# Designing a minibinder against a PRC-barrel protein

The target is a PRC-barrel domain-containing protein from Bacillaceae, possibly just one domain of it.

Target sequence: MGDYIVNQAGAKIYRDINKHQLLNIPVLQSDEEVGVVYEVLSVGSLGLNRDHIITVKKQDQVVAYRLPNDLSGWAEHVQLFSYQGKKVFPSKVEFGNLNNENYAHIY

Its site combines a helical patch (Leu71 to Leu80), strand residues (Glu94 and Glu101 to Ile106) and an acidic loop (Asp31 to Val34). The 71-residue binder faces it mainly through its second helix.

Starting binder: SIFRHMSKEEKLELLQYLRQRFRGSLYYWETISYYKKVVRGEATAEEMEEINRFVDEILEIDEERQREEQQ

Computed backbone of the complex, before any changes:
């Protein structure tokens, strides 16, 4: 049963990672430019291939996005804090691309 | 603690250096976030003290690496 489950934050999570939209991350020219900022409710893993999903709040909806693979290290980093009992989310998180590298910055 | 007394430009240069030295470790992501706070002038006094402690910690790690590389 079930093409998807609903996670604790209320987003639909599909077994097929490719059914999630890839997070759209803007290309920036300098560290002083602000990328896109989301209210992130959670970061989770899907499967064994270092695939990660963020759950964000958008107005009246909760949406899951697939993270680009070069942010897997960041996702694992913040999940480690959660495993250690640190409350990381909900938080505002900025995403951007500088010099062909994605970054994430928690406010 | 040398970081506290650096100019903004010197602080940013040091954080950029540490980012490259710690690429692939958990410290890498903190250097990115702290760089953003410093370059934008958004760090509170408490946050600046947090950054100072962080930099002191990883500078000590980096200096030990450099000594081992010279031996």
């Amino acid at each position: 049963m079930g093409d998807y489950i609903v996670n604790q934050a209320g987003a639909k999570i599909y077994r097929d990672i490719n059914k999630h939209q890839l997070l759209n991350i803007p290309v920036l020219q300098s560290d002083e430019e602000v990328g896109v900022v989301y209210e992130v409710l959670s970061v989770g893993s899907l499967g064994l291939n270092r695939d990660h999903i963020i759950t964000v709040k958008k107005q009246d909806q909760v949406v899951a996005y697939r993270l680009p693979n070069d942010l897997s290290g960041w996702a694992e980093h913040v999940q480690l804090f959660s495993y250690q009992g640190k409350k990381v989310f909900p938080s505002k998180v900025e995403f951007g691309n500088l010099n062909n590298e994605n970054y994430a910055h928690i406010y | 603690s040398i970081f506290r007394h650096m100019s903004k430009e010197e602080k940013l240069e040091l954080l950029q250096y540490l980012r490259q030295r710690f690429r692939g470790s958990l410290y890498y992501w903190e250097t990115i976030s702290y760089y953003k706070k410093v370059v934008r002038g958004e760090a509170t006094a408490e946050e600046m003290e947090e950054i100072n402690r962080f930099v002191d910690e990883i500078l000590e790690i980096d200096e030990e690496r450099q000594r081992e590389e010279q031996q």

Every structure and outcome here comes from computation, not experiment. Each trial makes replacements in the parent sequence, the best binder so far, and is compared with it.

## Along the binder's second helix

Trial 1. Binder Arg23 pairs with target Glu101, Tyr35 lies against target Asp31, and Lys37 against target His105. Arg40 contacts the target's Asp31 and Glu33 backbone, Val34, Glu94 and Tyr107. What does R23Q + Y35A + K37F + R40I do?

Prediction: The set is predicted to be very harmful, with no reliable pose. Losing both arginines' salt bridges is a plausible cause.

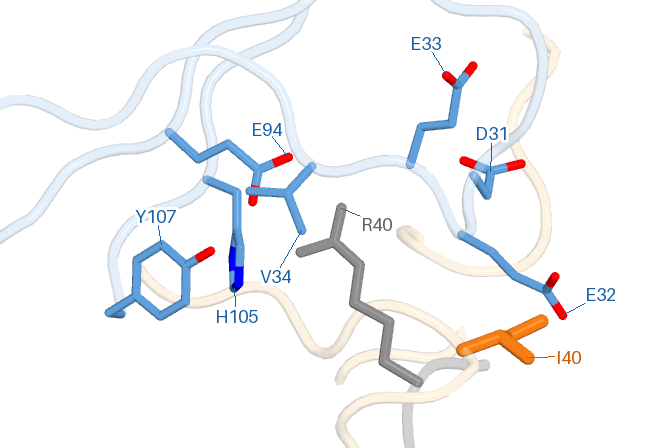
R40I overlaid on the parent's pose near target Asp31, Glu33 and Glu94, with the old side chain gray, the new one orange and target residues blue. Throughout, dashed lines are the polar contacts of just the one model drawn; the text follows the consensus of the predictions, so the two can differ.

Trial 2. Binder Trp29 rests on the target's Leu71, Gly73, Trp74 and His77, while Tyr35 and Arg40 meet its acidic loop. How does W29Y + Y35N + R40N fare?

Prediction: The modelled interface deteriorates sharply, and placement becomes uncertain. Tyrosine offers less surface than tryptophan, and asparagine lacks arginine's reach and charge; either could matter.

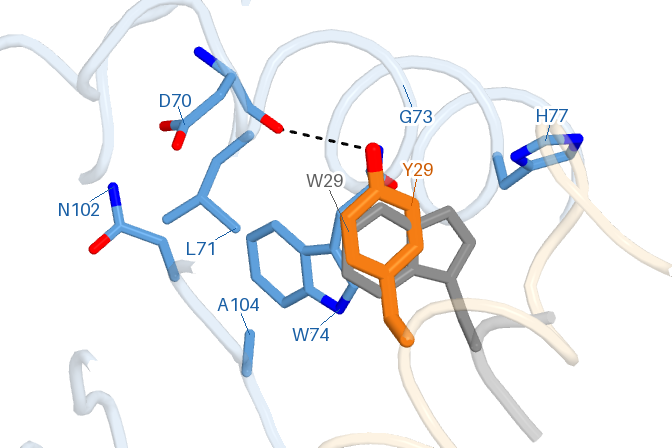
W29Y beside target Leu71, Gly73, Trp74 and His77.

Trial 3. Between Trp29 on the target's helical patch and Arg40 at its loop, binder Ser33 hydrogen-bonds to target His105. Lys36 pairs with target Asp31 and lies across Tyr103 and His105. What follows from W29N + S33L + K36Y + R40Y?

Prediction: The variant is a far poorer predicted binder, without a dependable pose. Aromatic packing, a hydrogen bond and salt bridges are probably lost together.

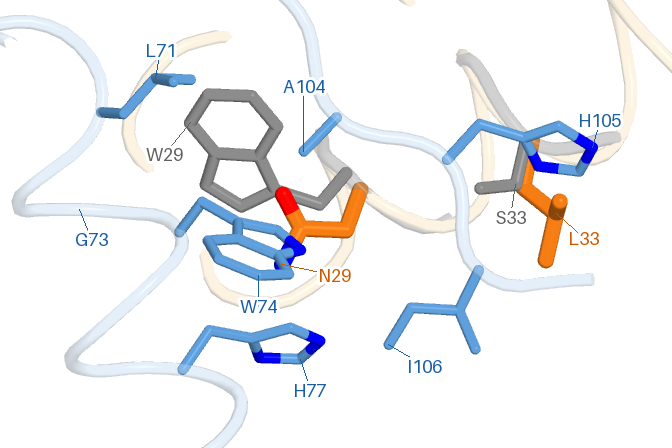
W29N + S33L overlaid on the parent's pose near target Trp74, His77 and His105.

Trial 4. Binder Leu26 and Trp29 share target His77, and Lys36 bridges to target Asp31. What is the effect of L26S + W29F + K36L?

Prediction: The predicted effect is strongly negative, and no trustworthy pose emerges. Shrinking both residues on the helical patch may leave too little covered, though no replacement is tested alone.

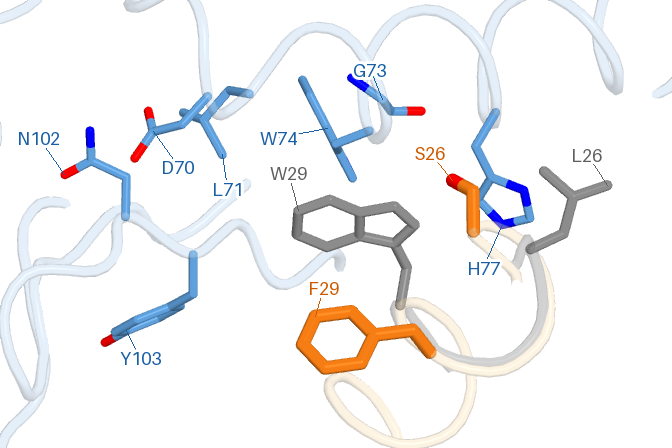
W29F + L26S overlaid on the parent's pose near target Leu71, Trp74 and His77.

Trial 5. Binder Leu26 touches target His77. Tyr35, Lys36 and Val39 all meet target Asp31, with Val39 also against Glu32. What about L26T + Y35N + K36M + V39R?

Prediction: The set is predicted to be neutral, and the parent sequence stays. Thr26 only grazes target His77, and Asn35 has no lasting partner. Met36 still covers target Tyr103 and His105, while Arg39 leans on Asp31. Binder Arg40 loses its loop contacts, but Arg19 gains a salt bridge to target Glu101, perhaps compensating. The charge at position 36 appears dispensable.

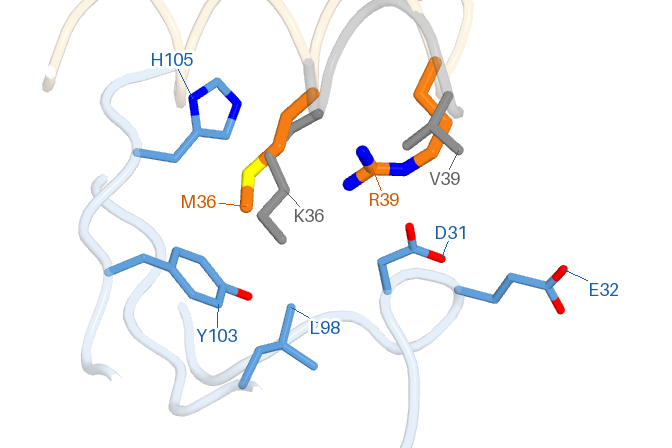
K36M + V39R beside target Asp31, Glu32, Tyr103 and His105.

## Around the target's helical patch

Trial 6. Binder Leu26 and Trp29 sit against target His77, and Glu30 brushes His77 and Phe81. How does L26Y + W29R + E30R compare?

Prediction: It is predicted to be severely deleterious, leaving the pose unresolved. A flexible, charged arginine is probably a poor substitute for tryptophan on this largely nonpolar surface.

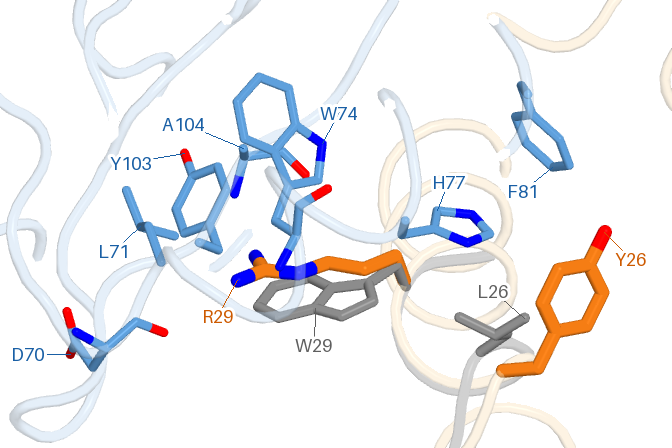
W29R + L26Y overlaid on the parent's pose near target Leu71, Trp74 and His77.

Trial 7. Binder Glu9 has no steady target contact, Leu26 rests on target His77, and Glu30 skims it. What does E9K + L26F + E30D do?

Prediction: The modelled interface improves, and this variant becomes the parent sequence. Phe26 spreads over target Glu76, His77 and Leu80, and Asp30 hydrogen-bonds to His77. Binder Arg19 pairs with target Glu101, while Lys9 stays unengaged. The broader ring and shorter acid both seem to suit the patch, but their contributions cannot be separated.

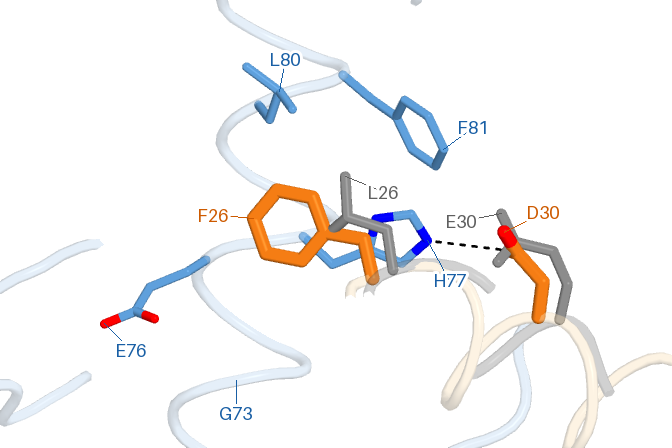
L26F + E30D beside target Glu76, His77 and Leu80.

Trial 8. Binder Trp29 covers the helical patch, Asp30 and Ser33 hydrogen-bond to target His77 and His105 respectively, and Ile32 grazes target Tyr103 and Ala104. What comes of W29F + D30L + I32L + S33A?

Prediction: The predicted effect is heavily negative, with no credible pose. Leucine and alanine side chains cannot hydrogen-bond to the histidines, which may compound the smaller ring at position 29.

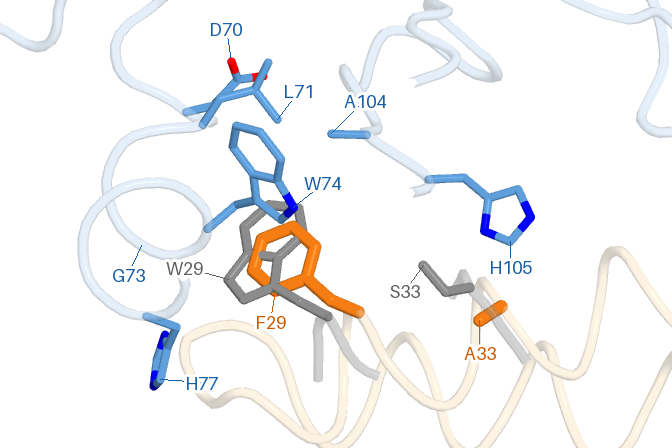
W29F + S33A beside target Trp74, His77 and His105.

Trial 9. Binder Arg19 and Arg23 both pair with target Glu101, Phe26 lies on the helical patch, and Glu42 brushes target Tyr107. How does R19K + R23E + F26L + E42A fare?

Prediction: The combination is predicted to be very harmful, and the binder finds no settled position. Leucine at 26 served in the starting design, so repulsion between binder Glu23 and target Glu101 is a likelier culprit.

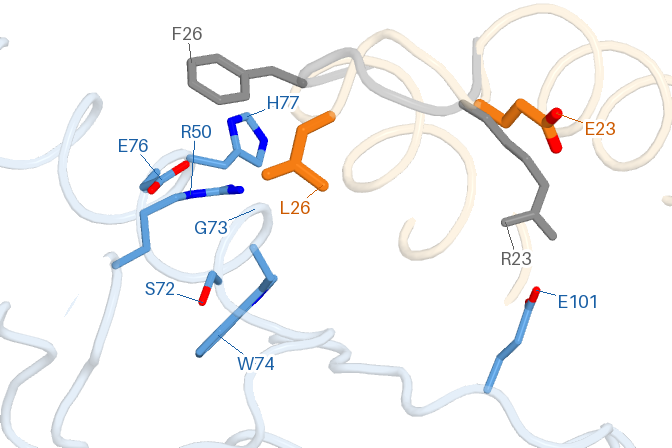
F26L + R23E overlaid on the parent's pose near target Glu76, His77 and Glu101.

Trial 10. Binder Arg23 bridges to target Glu101, while Phe26 and Trp29 share the helical patch. What is the effect of R23Q + F26S + W29F?

Prediction: This is a much poorer predicted binder. Gln23 hardly reaches target Glu101. Ser26 keeps only target His77, and Phe29 only Gly73 and Trp74. Reduced coverage and the missing salt bridge probably both contribute.

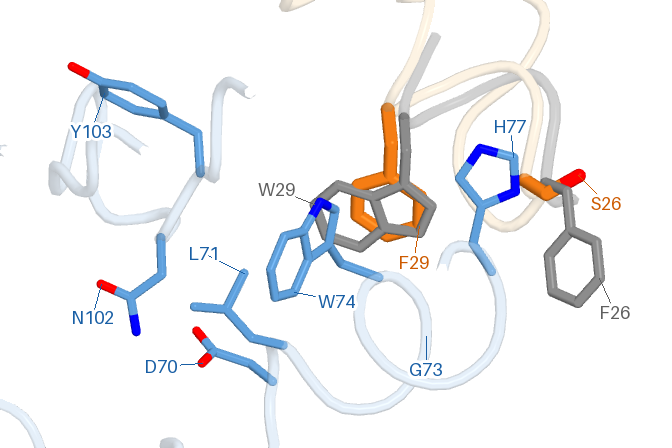
W29F + F26S beside target Leu71, Gly73, Trp74 and His77.

## Across the target's strands and acidic loop

Trial 11. Binder Phe26 meets the helical patch and Ser33 bonds to target His105. Arg40 engages the target's Glu33 backbone, Val34 and Glu94, and Glu42 skims its Tyr107. What follows from F26L + S33D + R40Y + E42T?

Prediction: The modelled interface deteriorates badly, yielding no reliable pose. Removing a positive charge and adding a negative one at position 33 may disfavor this acidic side of the site.

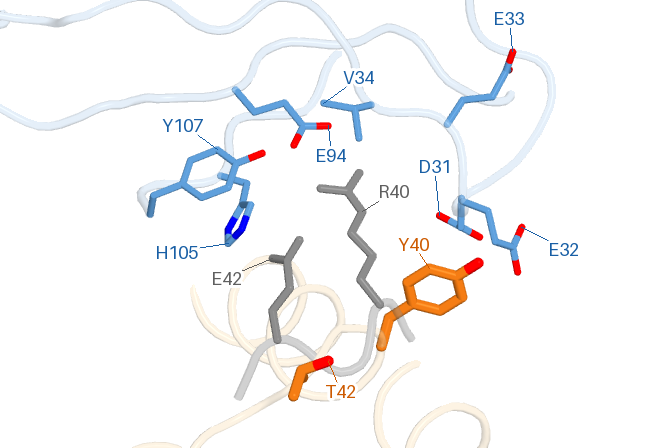
R40Y + E42T overlaid on the parent's pose near target Glu33, Glu94 and Tyr107.

Trial 12. Binder Lys9, Tyr27 and Asn52 make no lasting target contacts. Lys36 pairs with target Asp31 and lies on Tyr103 and His105. What about K9E + Y27E + K36L + N52G?

Prediction: The set is predicted to be beneficial and is carried forward as the parent sequence. Leu36 keeps the packing on target Tyr103 and His105 without the salt bridge, and binder Tyr35 gains a hydrogen bond to target Asp31. The other replaced residues remain unengaged. Leucine plausibly suits those rings, though it cannot take sole credit. Its presence here suggests that trial 4 suffered from the changes at 26 and 29.

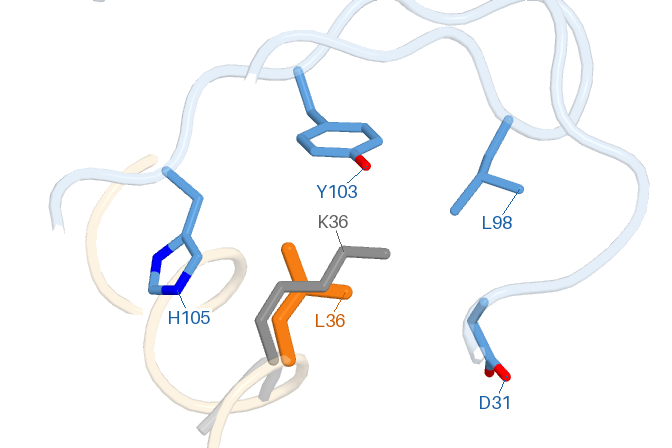
K36L beside target Asp31, Tyr103 and His105.

Trial 13. Binder Phe26 covers target Glu76, His77 and Leu80, Tyr35 hydrogen-bonds to target Asp31, and Glu42 grazes target Tyr107. What does F26Y + Y35R + E42D do?

Prediction: It is predicted to be highly deleterious, and the binder docks differently. Tyr26 now meets target Gly44, Gln79, Ser82 and Tyr83, with backbone hydrogen bonding to Ser45. Arg35 bonds to the backbone of target Val6, and Asp42 has no steady partner. These contacts do not explain what prompts the move.

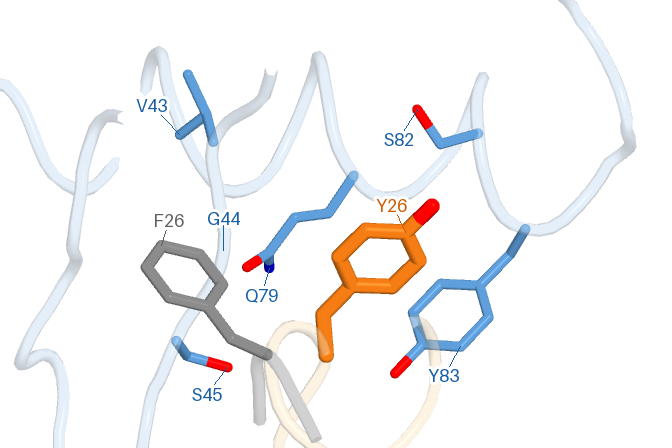
F26Y near target Gly44, Ser45, Gln79 and Tyr83, with the parent overlaid on the variant's pose.

Trial 14. Binder Tyr35 and Val39 meet target Asp31, Lys37 rests on target His105, and Arg40 links the target's loop to its Glu94. How does Y35R + K37D + V39E + R40E compare?

Prediction: The predicted effect is strongly negative, with no dependable placement. The new acids would face an already acidic surface, making repulsion likely.

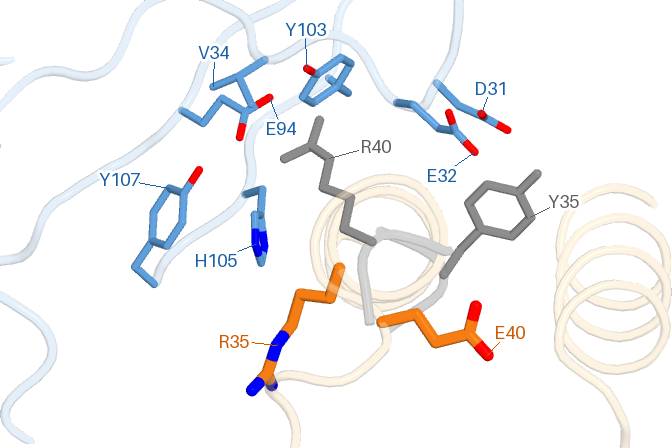
R40E + Y35R overlaid on the parent's pose near target Asp31, Glu32 and Glu94.

Trial 15. Binder Arg19 and Tyr28 both bond to target Glu101, Leu36 lies on target Tyr103 and His105, and Glu42 brushes target Tyr107. What comes of R19N + Y28R + L36R + E42Q?

Prediction: The variant is a far poorer predicted binder, its pose uncertain. Disturbing the network around target Glu101 may be responsible. Charge alone at position 36 is a weak explanation, since lysine was tolerated there.

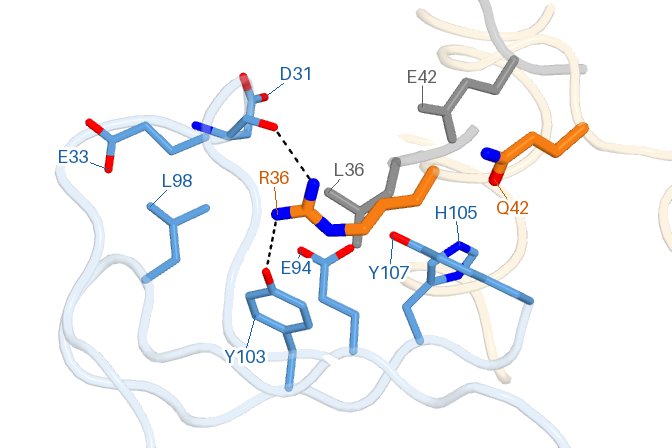
L36R + E42Q beside target Asp31, Tyr103, His105 and Tyr107.

Trial 16. Binder Arg23 and Arg40 pair with target Glu101 and Glu94 respectively, Asp30 bonds to target His77, and Lys37 touches target His105. How does R23Q + D30N + K37R + R40L fare?

Prediction: The set is predicted to be very harmful, and no convincing pose forms. As in trial 1, losing both arginines probably outweighs the milder changes.

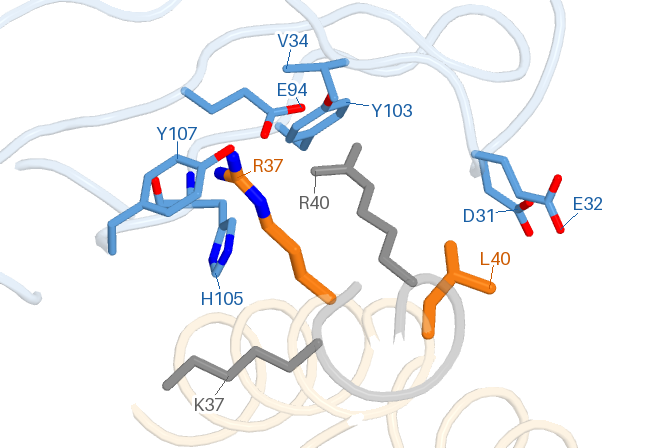
R40L + K37R overlaid on the parent's pose near target Asp31, Glu94 and His105.

## The whole interface

The best design comes from trial 12. It is a far better predicted binder than the start, with a confidently modelled interface. It carries L26F + Y27E + K36L + E30D + N52G, position 9 having returned to glutamate.

Final binder: SIFRHMSKEEKLELLQYLRQRFRGSFEYWDTISYYLKVVRGEATAEEMEEIGRFVDEILEIDEERQREEQQ

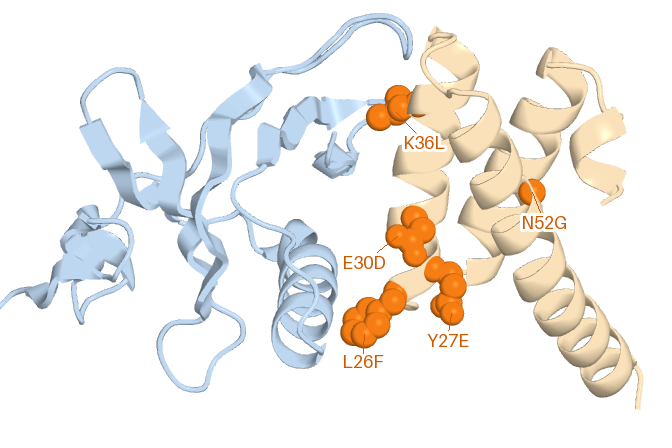
The final complex, with the target pale blue, the binder pale orange and side chains that differ from the start as orange spheres.

On the target's helical patch, the predictions favor broad rings: binder Trp29 over Leu71, Gly73, Trp74 and His77, and Phe26 reaching Glu76 and Leu80. They favor short polar partners for the target's histidines, Asp30 for His77 and Ser33 for His105. Binder Ile32, Leu36 and Lys37 pack along target Tyr103 and His105, and position 36 needs no charge.

For the target's acids, the predictions favor long basic side chains and hydrogen-bond donors. Binder Arg19, Arg23 and Tyr28 gather around Glu101, Arg40 joins Glu94 to the loop backbone, and Tyr35 and Val39 meet Asp31.

They disfavor placing acids opposite these acids, or replacing binder Arg23, Trp29 or Arg40. Every variant that changes one of those three fares far worse in the models, although always alongside other replacements.